A binder for this site has to handle greasy and polar chemistry side by side. The target offers a proline- and leucine-rich loop next to strands bearing arginines, so nonpolar surface must be covered without stranding charges or hydrogen-bonding groups.

The target is a bacterial spore germination immunoglobulin-like domain-containing protein from the unclassified candidate division NC10, and the sequence may be just one domain of it.

Target sequence: MRRRDRCLWLVVMLALVGASCEYRAPDLPKLPAGIQVDGPPHLRVAVVNPSKRPLAPNELPPLTRAGSRWDYSVQFTDTGGVGVQFREVQATVRSLTGITGARTIPLPSRVEPQGTTPIGIDATLSTSNPETPGNLTGVQELVFLGQDDSGRPVRVFVRVPLE

Starting minibinder, 90 residues: MTLQEKFEKALEEKRNEKGSPGEKVAKKVMKKLKTEEKREKFVQNMYEAFLNYMELYQIEDEEKAAEQFLYQTLGELDQGYYYDFLKDVL

The predicted pose of the binder on its target:
Amino acid sequence: MRRRDRCLWLVVMLALVGASCEYRAPDLPKLPAGIQVDGPPHLRVAVVNPSKRPLAPNELPPLTRAGSRWDYSVQFTDTGGVGVQFREVQATVRSLTGITGARTIPLPSRVEPQGTTPIGIDATLSTSNPETPGNLTGVQELVFLGQDDSGRPVRVFVRVPLE
Amino acid sequence: MTLQEKFEKALEEKRNEKGSPGEKVAKKVMKKLKTEEKREKFVQNMYEAFLNYMELYQIEDEEKAAEQFLYQTLGELDQGYYYDFLKDVL
């Protein structure tokens, strides 16, 4: 018997554990609070002016029943005296059901030396089952790409809770 | 031990809970997956969803994550997760 066959069987057996589980439900995890940032230490990052609204019916993808839109700004502050020119952001949304909404957005934005620049970002998430807890929560993963004034490539990863 | 091996260990421990209603439903699901390729794809889809679950919640304890994942996705009768597991299987 191959290892894969035993794994498949075991996984399917556990697929039904919750429906017949005799144990108390484990504590479910929570999204980590706040943003997470990986980038040059002289670029400070904050999320400002967050808002959330439901999607209008004409904004829903086919075969979905509910959705939400988040709007916010990612604010960059340079503390190192070296300006940065961003050219694009790569954006995805991660939820319990996987990754959606992958896109590359041309977003030419300048952060002046010692300056502060907000960059407007949006995200949407929709579901065919709005009654399931957590279906309309997730994270937006952003990769800002550009170049600093010394000619070096700049990459900033930002992870934003969508709650 | 690899993450998949830890996952398999947790699954085997749950399987040893014989006589549950879950055993009957597992047999019914296995009948729907007619070929080993479909069964393998279903398991692969579950594994990919598990990796996504750990990334989404930033969980480092893999055994705890596996227990939470299985309870939340399969034990809560969430039909949305069933669609993800059945993608490209039927």

All structures and outcomes here are computed, so every statement about binding is a prediction from a modeled interface, not a measurement. Each candidate mutates the template, meaning the best design so far, and is compared with it. Mutations always refer to the binder.

## Candidate 1

What happens when the starting design takes E40K/Y47F/Q58E/Y81F?

Result: The candidate ranks far lower, and the template stays. In the template, E40 on helix 3 forms a salt bridge with target R4, while Y47 makes no steady contact. Loop residue Q58 rests against target P32 and R159, and Y81, also in a loop, against target L96 and T97.

The candidate has no reliable bound pose, so new contacts cannot be read. Lysine at 40 would turn an attractive charge pair into a repulsive one, but any of the four mutations could be responsible.

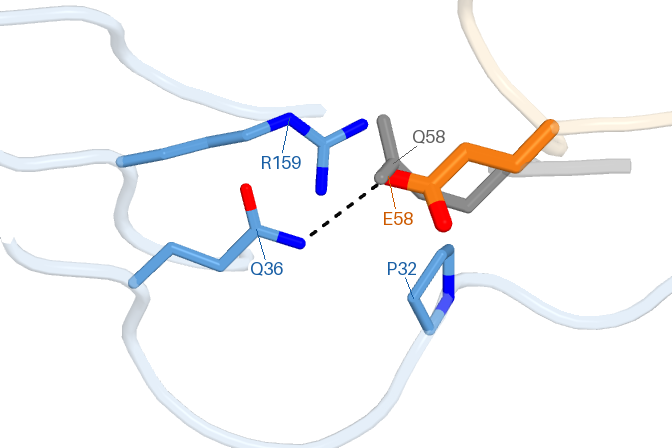
Q58E is shown with target P32, Q36 and R159, with the old side chain in gray, the new one in orange and target residues in blue. Here and below, any dashes link polar atoms that lie close in one sampled model; the text follows the consensus of the predictions, so the two can differ.

## Candidate 2

How does the design respond to K14Q/E17R/A26L/E55L?

Result: It is a far better predicted binder, and all four mutations enter the template. On helix 1, K14 lies against target L14, whereas Q14 hydrogen-bonds to target Y23. Loop residue E17 only grazes that tyrosine, but R17 packs against both it and target C21. On helix 2, A26 touches target L16, while L26 has no steady partner. On helix 3, L55 keeps the packing of E55 against target R94 and removes a negative charge from near target E141.

The pose also shifts. Binder S20 and P21 join the group around target Y23, and binder Y83 reaches target L96. Meanwhile, binder L11 leaves target V11 and L14, and binder R15 leaves target L10. Enclosing the tyrosine and relieving charge repulsion are both plausible benefits, though no single mutation can be credited.

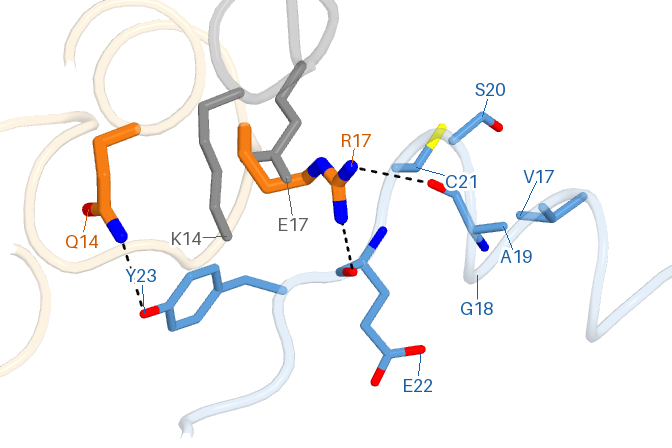
E17R and K14Q are shown with the target segment from V17 to Y23.

## Candidate 3

Where does Y53L/L56M/Y81M/Y82D leave the design?

Result: The calculation strongly disfavors it, so the template is unchanged. On helix 3 of the template, Y53 contacts target P29 and L96, and L56 nestles among target L31, R94, S95, L96, G138 and V139. Loop residues Y81 and Y82 both touch target N129, and Y82 also touches target S128.

No dependable pose emerges for the candidate. Removing three aromatic rings at once may cost too much packing surface, but the individual effects cannot be separated here.

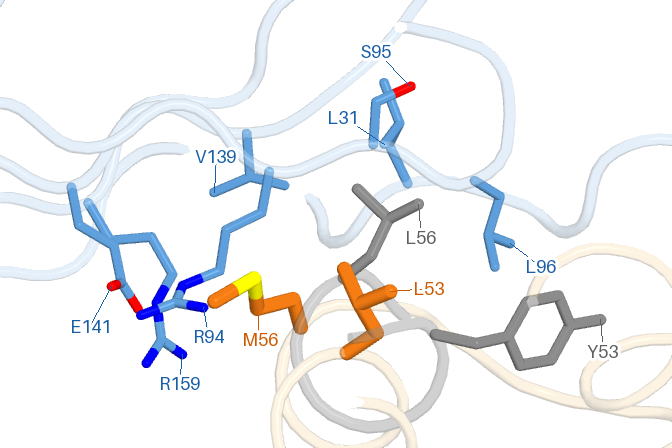
L56M and Y53L are shown with target residues including L31, R94, L96 and V139.

## Candidate 4

What does G19W do on its own?

Result: The mutation is predicted to be very harmful and is dropped. G19 sits in the loop between helices 1 and 2 and only brushes target Y23. With tryptophan there, the complex cannot be placed with confidence.

So slight a contact does not explain the loss. Glycine can adopt backbone angles that other residues resist, so the loop may need its flexibility, or may simply lack room for an indole ring.

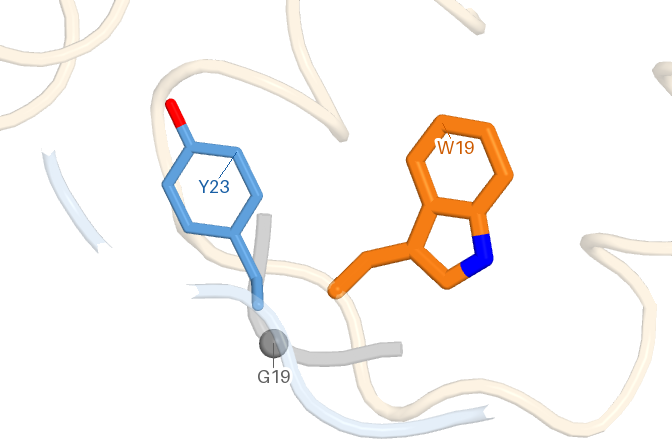
G19W is shown near target Y23, with the variant laid onto the earlier design's pose.

## Candidate 5

What is the effect of L56M alone?

Result: It is predicted to be harmless, ranking about level with the template, which keeps leucine. M56 retains packing against target R94 and S95 and the backbone hydrogen bond to target R159. It lacks leucine's contacts with target L31, L96, G138 and V139.

Those losses cost surprisingly little, perhaps because methionine is similarly sized and still nonpolar. This mutation alone therefore does not account for candidate 3.

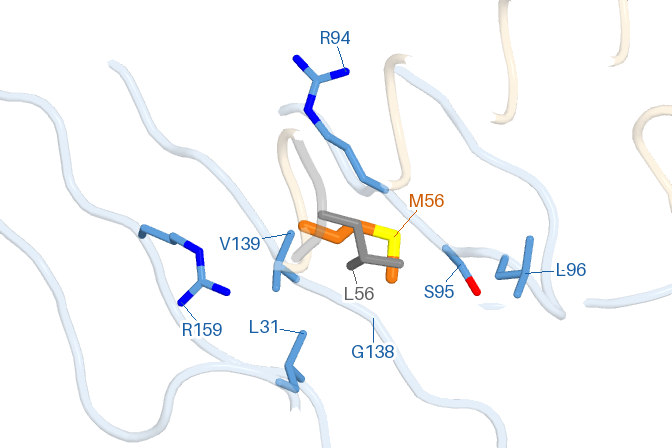
L56M is shown with target L31, R94, S95, L96, G138, V139 and R159.

## Candidate 6

How does L56T compare at the same position?

Result: It underperforms in silico, and leucine stays. Of leucine's contacts, T56 keeps only the packing against target R94 and the backbone bond to target R159. Elsewhere, binder E76 gains hydrogen bonds to target T132 and N135, and binder Y81 meets target S128, without making up the deficit.

Threonine is shorter and more polar than leucine or methionine, so it probably fills this recess less well.

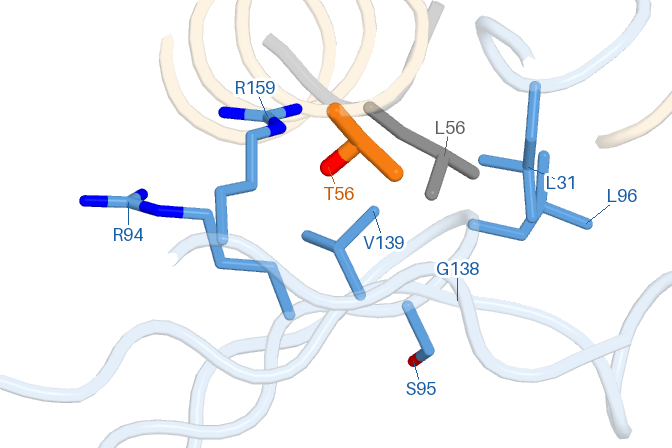
L56T is shown with target L31, R94, S95, L96, G138, V139 and R159.

## Candidate 7

What follows from R17Q in the loop after helix 1?

Result: The ranking hardly moves, and the template retains arginine. R17 packs against target C21 and Y23. Q17 still leans on Y23 and now hydrogen-bonds to the backbone of C21.

A positive charge thus seems unnecessary here. Either long polar side chain can lay its methylene groups beside the tyrosine.

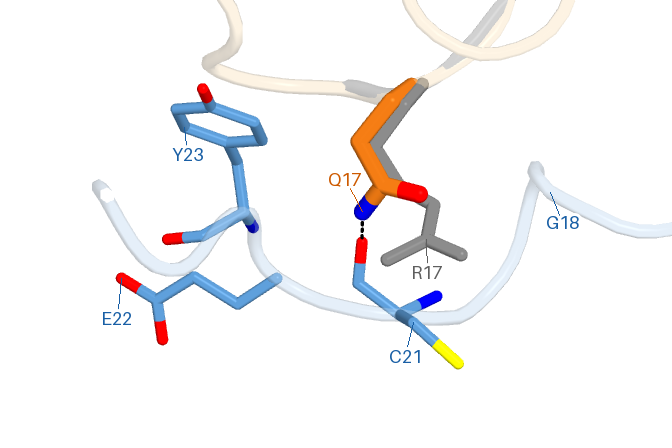
R17Q is shown with target G18, C21, E22 and Y23, with the old binder laid onto the new pose.

## Candidate 8

How does the combination L56F/Q58G/D84S/F85L fare?

Result: This is a far poorer predicted binder and is set aside. In the template, L56 fills its recess, and Q58 hydrogen-bonds to target Q36 while touching target P32 and R159. Loop residue D84 packs against target I99 and T127 and hydrogen-bonds to target T127 and S128. F85 makes only glancing contact with target L96.

The candidate yields no trustworthy pose. Phenylalanine may crowd the recess, glycine removes an amide, and serine cannot reproduce a carboxylate, but none of these explanations is tested separately.

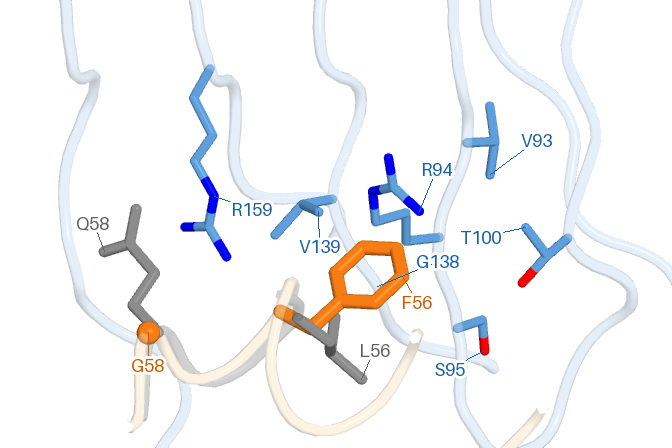
L56F and Q58G are shown with target residues including R94, S95, V139 and R159, with the variant laid onto the earlier design's pose.

## Candidate 9

What comes of adding a hydroxyl through F85Y?

Result: The candidate ranks lower, so phenylalanine remains. In this loop position, F85 skims target L96, and Y85 skims target T97 instead.

These marginal contacts do not explain the drop. One possibility is that the hydroxyl sits in surroundings that offer it no good partner.

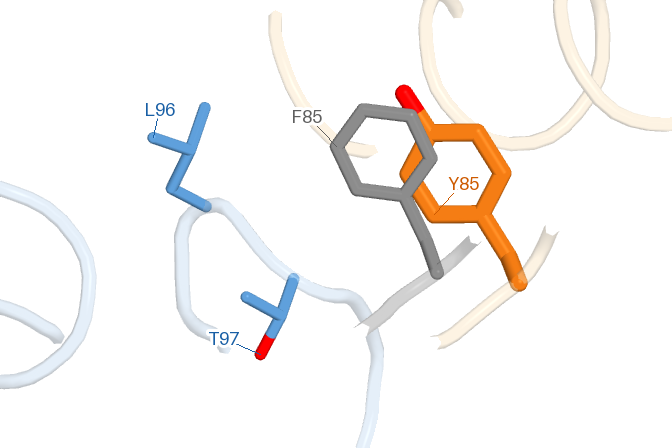
F85Y is shown with target L96 and T97.

## Candidate 10

What does Q72F do on helix 4?

Result: It underperforms by a wide margin in silico and is not kept. Q72 packs against target L28 and L96, and F72 touches both and adds target P26. However, the pose shifts, separating binder I59 from target P29, binder E67 from target P26 and binder Y71 from target L28.

An aromatic ring seems a natural match for leucines and proline, yet its bulk may push neighboring residues off the target loop. A local gain has to be weighed against the whole interface.

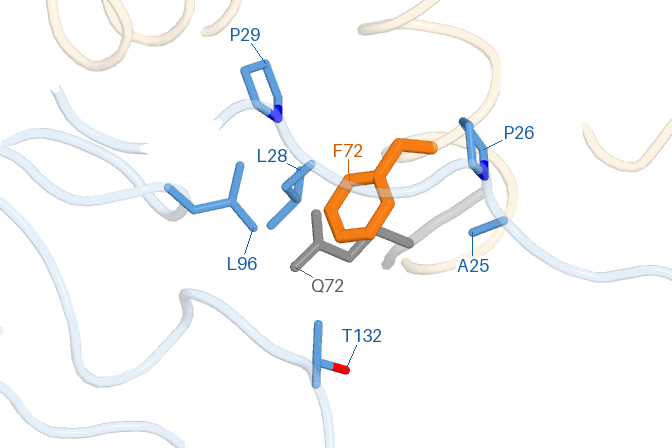
Q72F is shown with target A25, P26, L28, P29, L96 and T132.

## Candidate 11

How does trimming a side chain with L56A affect the design?

Result: The calculation disfavors it, and the template holds. Like threonine, alanine keeps only the contact with target R94 and the backbone bond to target R159. The pose moves, and binder Y83 loses target L96, although binder N52 gains target I99 and binder E76 hydrogen-bonds to target T132 and N135.

Alanine is nonpolar, so polarity alone cannot explain the pattern at 56. Reach appears to matter, since both short residues rank lower while methionine keeps pace with leucine.

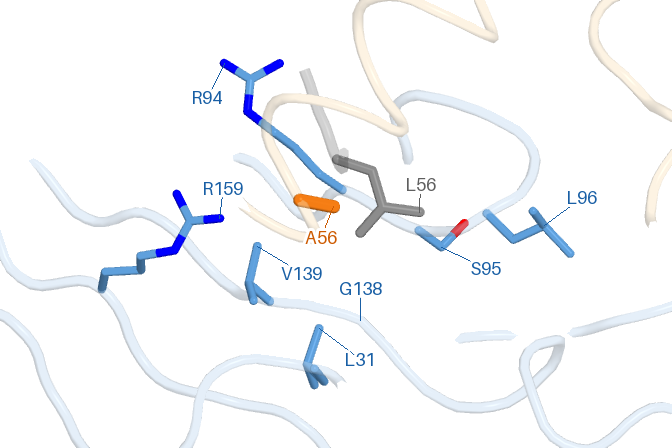
L56A is shown with target L31, R94, S95, L96, G138, V139 and R159.

## Candidate 12

What happens with Q58F in the loop after helix 3?

Result: The candidate ranks far below the template and is discarded. F58 still packs against target P32 and R159, but it merely touches target Q36, where Q58 makes a hydrogen bond. Added packing between binder N52 and target R94, and a hydrogen bond from binder E76 to target T132, do not compensate.

The amide probably supplies a polar match that a ring cannot. Candidates 1 and 8 also replace Q58 and rank far lower, which fits this reading without proving it.

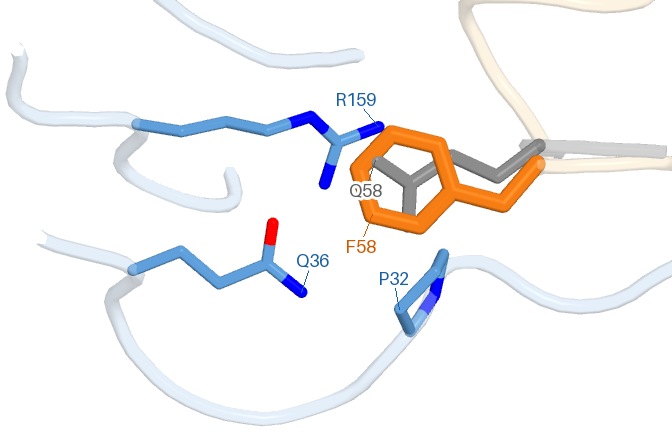
Q58F is shown with target P32, Q36 and R159.

## Candidate 13

How does exchanging a ring for a charge with Y82R turn out?

Result: It outperforms the template in silico and is carried forward. Loop residue Y82 packs against target S128 and N129 and hydrogen-bonds to N129 through its own backbone. R82 keeps only that backbone bond.

The contacts do not account for the improvement. A flexible, well-solvated side chain may suit this polar patch better than an aromatic ring does.

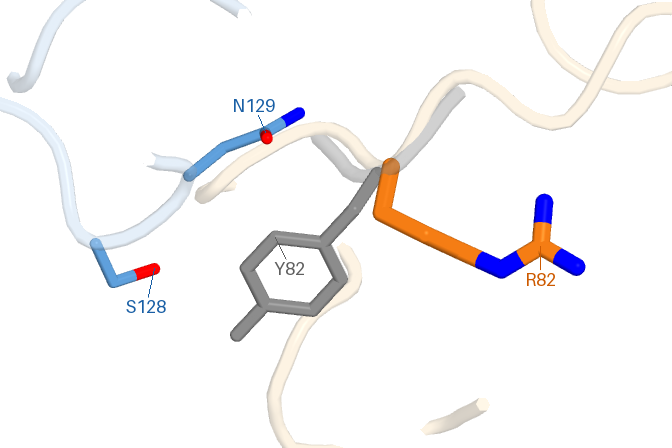
Y82R is shown with target S128 and N129.

## Candidate 14

What does R82N change in the new template?

Result: The calculation finds little to choose between them, and arginine stays. N82 makes the same backbone hydrogen bond to target N129, while elsewhere binder T73 loses contact with target L96.

Since a short neutral amide does about as well, neither arginine's charge nor its length is likely to explain the preceding gain. Replacing tyrosine with a more hydrophilic residue fits both results.

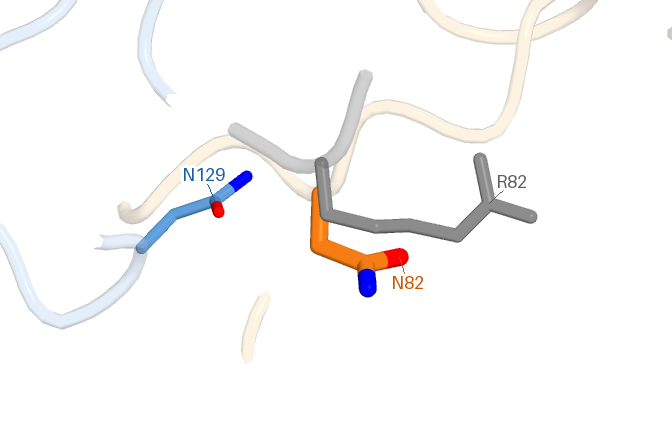
R82N is shown with target N129.

## Candidate 15

What is the outcome of T73R on helix 4?

Result: It is predicted to be strongly harmful, and threonine is retained. T73 packs against target L96. R73 does too, and adds a hydrogen bond to that residue's backbone. At the same time, binder N52 loses its hydrogen bond to target T100, and binder Y83 comes away from target L96.

The large charged side chain may crowd a spot that several binder residues share, costing more than its new bond returns.

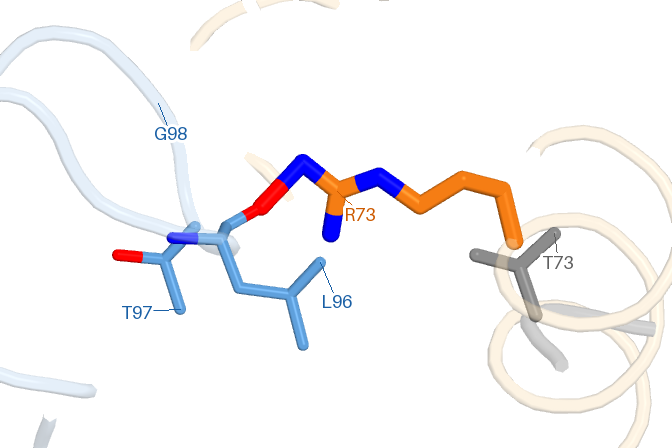
T73R is shown with target L96, T97 and G98.

## What the predictions favor

The best design is candidate 13, which carries K14Q/E17R/A26L/E55L/Y82R. It ranks far higher than the start, and its interface is modeled with confidence.

Final sequence: MTLQEKFEKALEEQRNRKGSPGEKVLKKVMKKLKTEEKREKFVQNMYEAFLNYMLLYQIEDEEKAAEQFLYQTLGELDQGYRYDFLKDVL

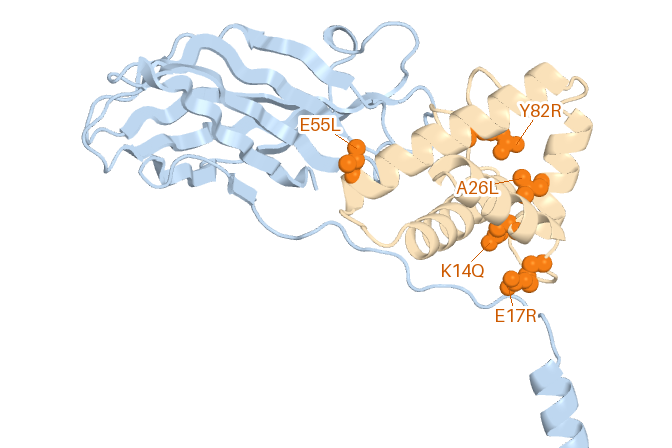
The final complex is shown with the target in pale blue, the binder in pale orange and the side chains that differ from the start as orange spheres.

The modeled interface centers on the target's loop from Y23 to P32 and its segment from R94 to L96. Binder Y53, Y57, I59, Q68 and Y71 cover the loop's prolines and leucines, while binder Y53, Q72, T73 and Y83 gather around target L96. At binder position 56, the predictions favor a sizeable aliphatic residue, leucine or methionine, over threonine or alanine. Binder L55 lies against target R94, although its benefit is never isolated.

Polar contacts frame this packing. The calculation favors glutamine at binder position 58, facing target Q36, and accepts arginine or glutamine at 17, where Q14, S20 and P21 help surround target Y23. At 82 it prefers arginine, or equally asparagine, to tyrosine. Binder N52 hydrogen-bonds to target R94, S95 and T100, and binder D84 to target T127 and S128, though neither is mutated alone.

The predictions argue against tryptophan at binder position 19, phenylalanine at 58 or 72, arginine at 73 and tyrosine at 85. They favor side chains that fit the available space and leave their neighbors' contacts intact.